# Substitutions at the interface between a nanobody and ribonuclease P protein component 2

The starting design was a 120-residue nanobody modelled against ribonuclease P protein component 2 from Sulfurisphaera tokodaii. All structures and effects described here were predicted by computation, and none was tested in the laboratory.

Target sequence: MVIFSYRTRIIYIKKIKNKRDTRAKRYVIFDIISEDNFEIREIEEAVRNSVKELGGKIWLDLSNPKVIMIYNNRGIISTNRIGYKIIIASLPLIKKIKNKEVLLVPRRTTGSLKRAKRLIGIE

Starting binder sequence: EVQLVESGGGLVQPGGSLTLSCAASGSTISRYTTAWYRQAPGKKRELVAEIFFGDFTDYMDSVKGRFTISRDNAKNSVYLQMNSLRAEDTAVYYCAARKQSVYSTGPPHWGQGTLVTVSS

Predicted complex (target, then binder):
């Protein structure tokens, strides 16, 4: 019987949230490769669903990915020091949005929103 | 095509407060990131505050804790609450919006500006 139960995982999450790791912002820059157009909300929903499929609701909550900006076939995901790695792993798993083919390719991670905006071509 | 109209500027004493409004028409503001910029005479236009998709916000250091950007989708408007105003905040304030689409490139849409004067 697995003794690391749902309750044990909740306690671990609470300890992580009491650290400042989830407050330390990270930005994941990614390319959007598709012949189709998508709204930012549709991309965000796909990212959140992929994180949930890979790491469960626990990792979705911990990483809390938000697609905050899209420009020039690139996007910025706001997350944190704990969550950026599962987001990087989750992006290439997304094959379709609205039943249309897409590839989301992680490129860079930074703690600077100014640098993230520059990397997608805004500054 | 989105059109932006700023309002709420005026003359205020140091330590006072103002609320700026940016009313959008021609498109739904929630499809845009929206920002407030300001330009003082003889200075470059600078980014003051930005509200991104999903209500994520960011501020220039000198206004953190004093200014709050917000969005009201029902009124198709973005606001800048400015508290504890200082003489250095005197400028023309501009609302700018950038559409959030995969193929978006090019400059943001700008409003005409509203003047804020902080003076004794």

Numbering is sequential along each chain, with no antibody scheme applied. Binder CDR2 placed F52, F53 and F56 around target I68, while CDR3 ran past target N37 and the segment from I70 to N73, making many of its hydrogen bonds through backbone atoms. Binder R31 and E50 formed salt bridges with target E39 and K117, respectively. Each mutant was made from, and compared with, the best design at that point, termed the template.

## CDR3 beside target N37 and N72

S104P replaced a binder serine whose backbone hydrogen-bonded to that of target N72. The mutant probably bound the target less well, according to the prediction. Proline only grazed N72, and the neighbouring hydrogen bonds rearranged, with binder S101 giving up target N37. Proline lacks an amide hydrogen and restricts the backbone, which may have suited this stretch poorly.

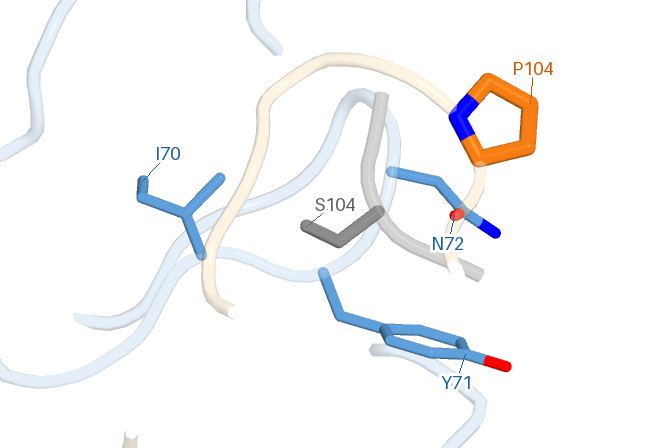
Binder S104P beside target I70, Y71 and N72, with the old side chain in gray, the new one in orange and target residues in blue. Here and below, any dashes link polar atoms that lie close in one sampled model; the description keeps to bonds found in a majority of the models.

V102L lengthened a binder valine that lay against target I32, F38 and N73 and made backbone hydrogen bonds to N37 and N73. With this substitution, predicted binding was far down on the template. No reliable placement of the binder emerged, so new contacts could not be assigned. The site may have had room only for a short, β-branched side chain.

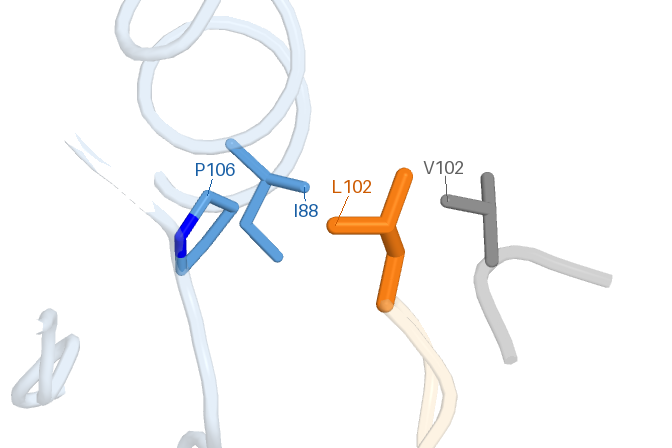
Binder V102L, with the template superposed on the mutant and target I88 and P106 drawn.

S101R exchanged a binder serine that hydrogen-bonded to target N37. It made the modelled binding weaker. Arginine rested on target N37 and E39 without that bond, binder F53 lost its hold on target I68, and binder R31 came near the likewise positive target R41. A long side chain here apparently disturbed the seating of the other loops.

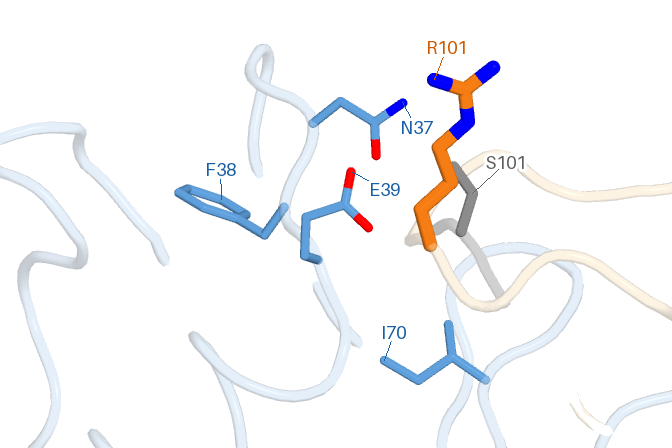
Binder S101R with target N37, F38, E39 and I70.

## CDR2 against target I40, R41 and I68

F53W enlarged a binder ring that contacted target I40, R41 and I68, at a position also joined to I68 by a backbone hydrogen bond. Predicted binding by this mutant trailed far behind that of the template, still the starting design. Its position on the target was uncertain, but the fused rings of tryptophan may have been too wide for the site.

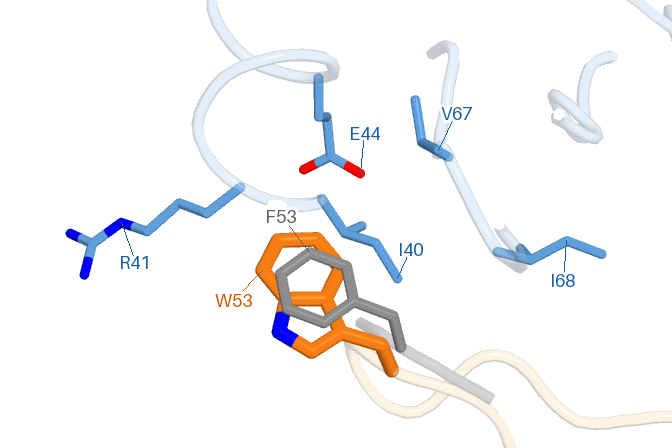
Binder F53W with target I40, R41, E44, V67 and I68.

F53Y added a hydroxyl to the same ring, beside target I40, R41 and I68. With it, the computed association improved, and the mutant became the template. Tyrosine kept the packing and the backbone bond, while binder F52 gained contact with target K117 and binder R98 a hydrogen bond to target Y71. The hydroxyl had no identified partner, so the benefit may have come from a small adjustment in seating.

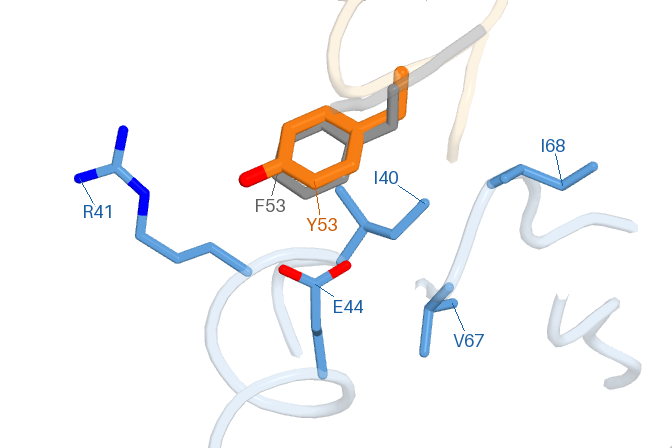
Binder F53Y with target I40, R41, E44, V67 and I68.

Y53M put a flexible chain in place of that binder tyrosine, which touched the same target residues. Predicted binding dropped sharply, and no dependable arrangement of the complex was found. Taken with the tryptophan result, this suggested that the site preferred a single flat aromatic ring, and that hydrophobicity alone was insufficient.

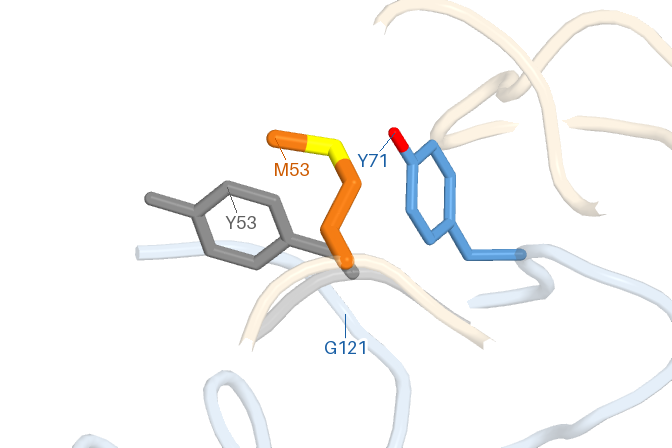
Binder Y53M, with the template superposed on the mutant and target Y71 and G121 drawn.

## CDR3 and the acidic target loop

K99F replaced a binder lysine that only brushed target I70. The mutant was predicted to bind the target better and was carried forward with F53Y. Phenylalanine made no lasting target contact, although binder Q100 and V102 gained packing against target I40 and F38, respectively, and the bond from binder R98 to target Y71 disappeared. The effect was presumably indirect, perhaps through the shape of CDR3.

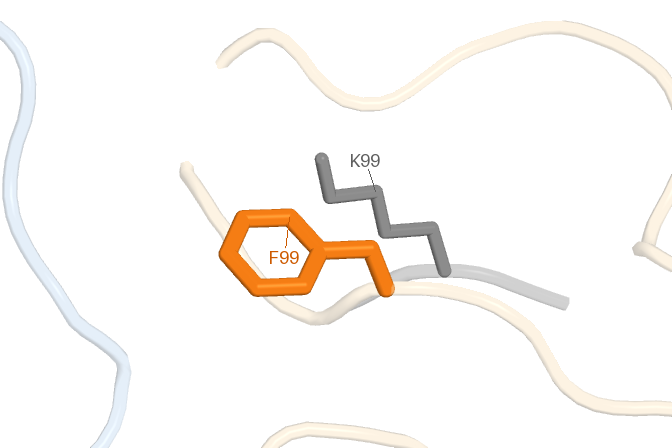
Binder K99F, with no target residue near enough to be drawn.

Y103Q changed a binder tyrosine that lay on target D36, N37 and N73 and hydrogen-bonded to the backbone of S34 and D36. Computed binding was up on the template, and the substitution joined F53Y and K99F. Glutamine touched only N37, to which its backbone also bonded. Nearby, binder Q100 gained a backbone bond with target I40, binder S101 recovered its starting bond to target N37, and binder V102 reached target I43. Removing the ring may have let the loop settle closer.

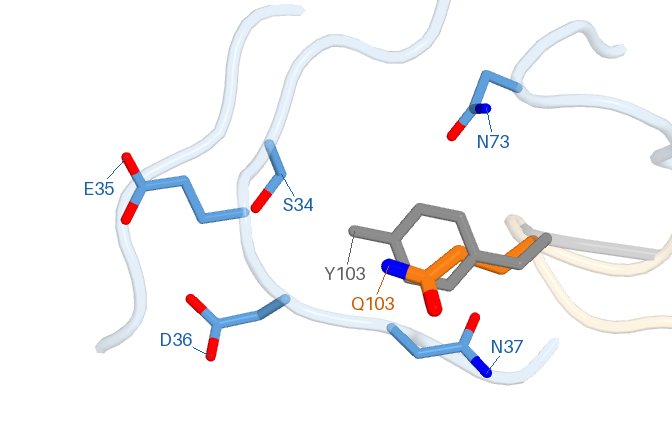
Binder Y103Q with target S34, E35, D36, N37 and N73.

S101N introduced an amide in place of the binder serine bonded to target N37. It weakened the predicted binding. Asparagine touched N37 without hydrogen-bonding to it, and binder Y53 gained contact with target E44 but lost its backbone bond to target I68. Polarity alone did not appear to replace the short reach of serine.

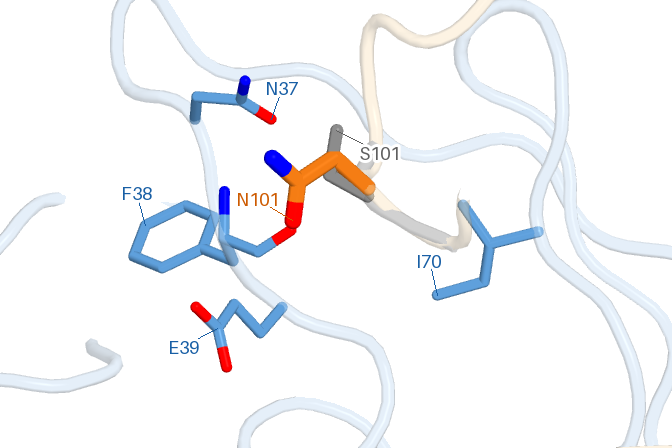
Binder S101N with target N37, F38, E39 and I70.

S101L placed a hydrophobic side chain at the same position, where serine had bonded to target N37. Modelled binding fell far short of the template's. Leucine lay against target N37 and E39, while the salt bridge from binder E50 to target K117 was lost, along with some packing on target M69 and L113. Arginine, asparagine and leucine all added bulk and forfeited the N37 bond, and either change could have contributed.

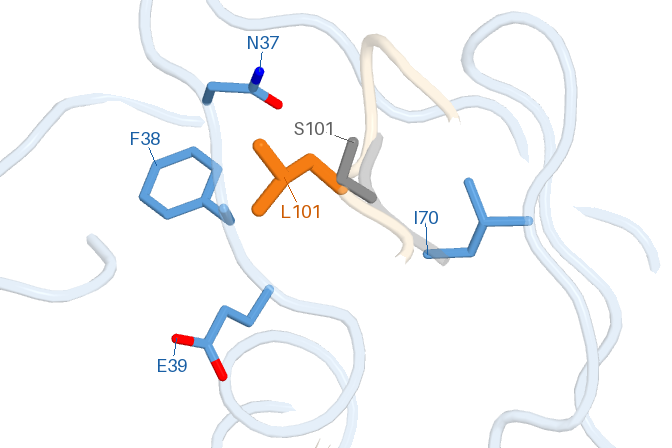
Binder S101L with target N37, F38, E39 and I70.

## Side chains facing the target strands

F56V shortened a binder residue that rested on target Y27 and I68. With this substitution, the association deteriorated in the model. Valine contacted target K66 and I68 but no longer Y27, and the backbone bond between binder Y53 and target I68 was among the other losses. The larger ring probably helped to position CDR2 by spanning Y27 and I68.

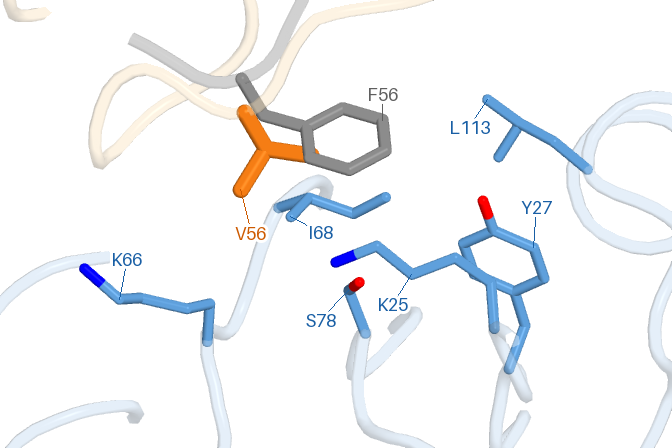
Binder F56V with target K25, Y27, K66, I68, S78 and L113.

V102T swapped a methyl for a hydroxyl on the binder valine, by then packed against target I32, F38, I43 and N73. Predicted binding stayed about level, and the template kept valine. Threonine preserved the backbone bonds and the packing on all but N73, and added hydrogen bonds to target N37 and the F38 backbone. Unlike leucine, it retained the shape of valine, and its new bonds may have just offset the cost of burying a hydroxyl.

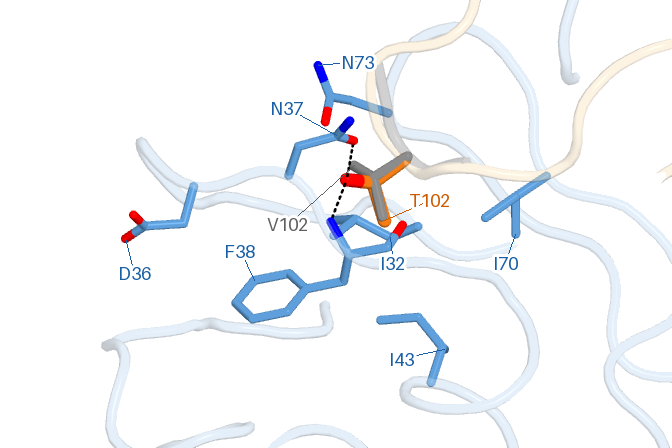
Binder V102T among target residues including I32, N37, F38, I43 and N73.

T33A trimmed a binder CDR1 threonine that touched target M69. The mutant was expected to bind slightly less well. Alanine scarcely reached M69, and binder Q100 lost its backbone bond with target I40. The small penalty was consistent with a supporting role for this packing.

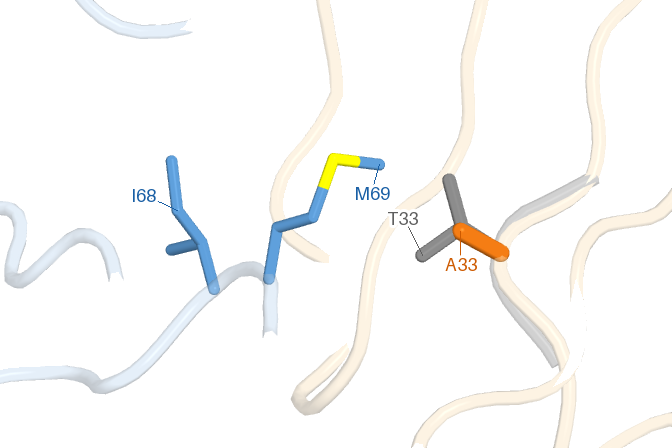
Binder T33A with target I68 and M69.

## The tip and flanks of CDR3

Q103L replaced the binder glutamine that lay on target N37 and bonded to it through the backbone. Predicted binding was down relative to the template. Leucine kept both interactions, so the local contacts did not explain the result. Farther away, binder Y53 lost its backbone bond to target I68, and binder R31 approached the like charge of target R41.

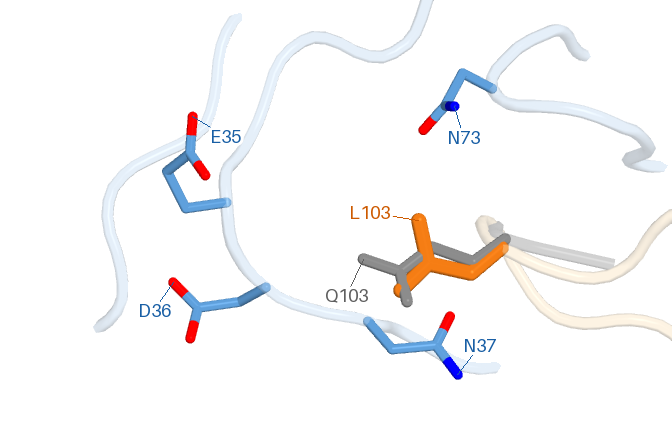
Binder Q103L with target E35, D36, N37 and N73.

F99H altered a binder ring that had only glancing contact with target E39 and I70. It made the computed binding weaker. Histidine was similarly peripheral, but the salt bridge from binder R31 to target E39 vanished, as did the backbone bonds from binder Q100 and G106 to target I40 and Y71, respectively. Since phenylalanine outperformed both lysine and histidine, a nonpolar ring may have best supported the loop conformation.

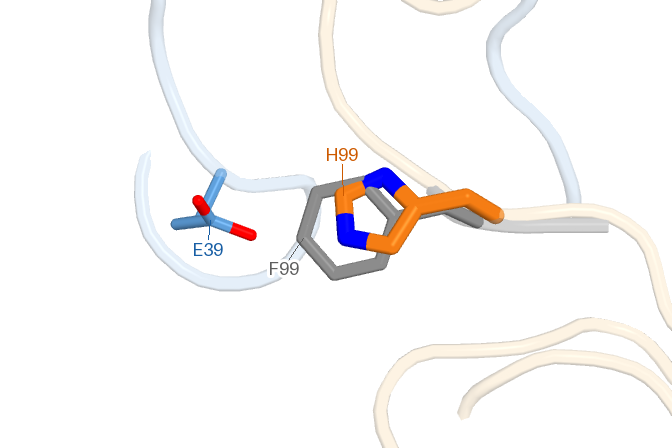
Binder F99H with target E39.

G106Y added a ring to a binder glycine whose backbone hydrogen-bonded to target Y71. Binding by this mutant lagged far behind that of the template in the prediction. Tyrosine found no stable partner on the target, and the bond was lost. Binder R98 also left target Y71, and binder F56 left target Y27. Glycine may have allowed a backbone turn or a close approach that tyrosine could not.

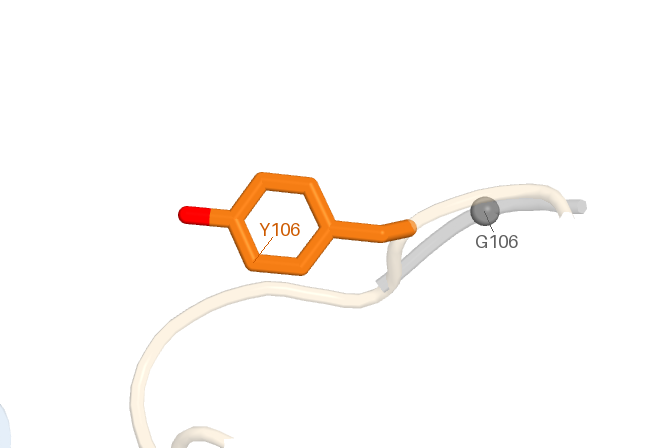
Binder G106Y, with the template superposed on the mutant and no target residue near enough to be drawn.

## The interface as a whole

The best design carried F53Y, K99F and Y103Q. It was predicted to bind far better than the starting design, and its interface was modelled with confidence.

Final binder sequence: EVQLVESGGGLVQPGGSLTLSCAASGSTISRYTTAWYRQAPGKKRELVAEIFYGDFTDYMDSVKGRFTISRDNAKNSVYLQMNSLRAEDTAVYYCAARFQSVQSTGPPHWGQGTLVTVSS

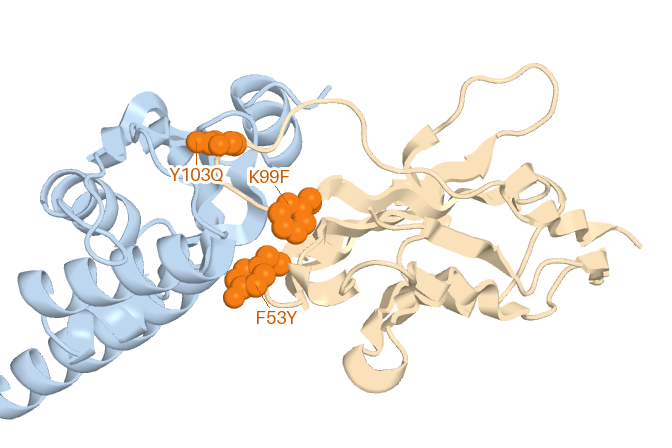
The final complex, with the target in pale blue, the binder in pale orange and the side chains that differ from the start as orange spheres.

The predictions favored a binder that covered target I68 and its neighbours with CDR2 aromatics and hydrogen-bonded its CDR3 backbone to target N37, F38, I40 and Y71 to N73. In CDR2, they preferred a single ring at position 53, with tyrosine best, and phenylalanine over valine at 56. In CDR3, they favored serine at 101, a small β-branched residue at 102, glycine at 106 and probably serine over proline at 104. Binder F99 and Q103 appeared to help mainly through their neighbours, and T33 contributed slightly. The salt bridges from binder R31 and E50 persisted but were not probed directly. The changes to avoid, by these predictions, were chiefly added bulk at binder positions 101, 102 and 106, and tryptophan or methionine at 53.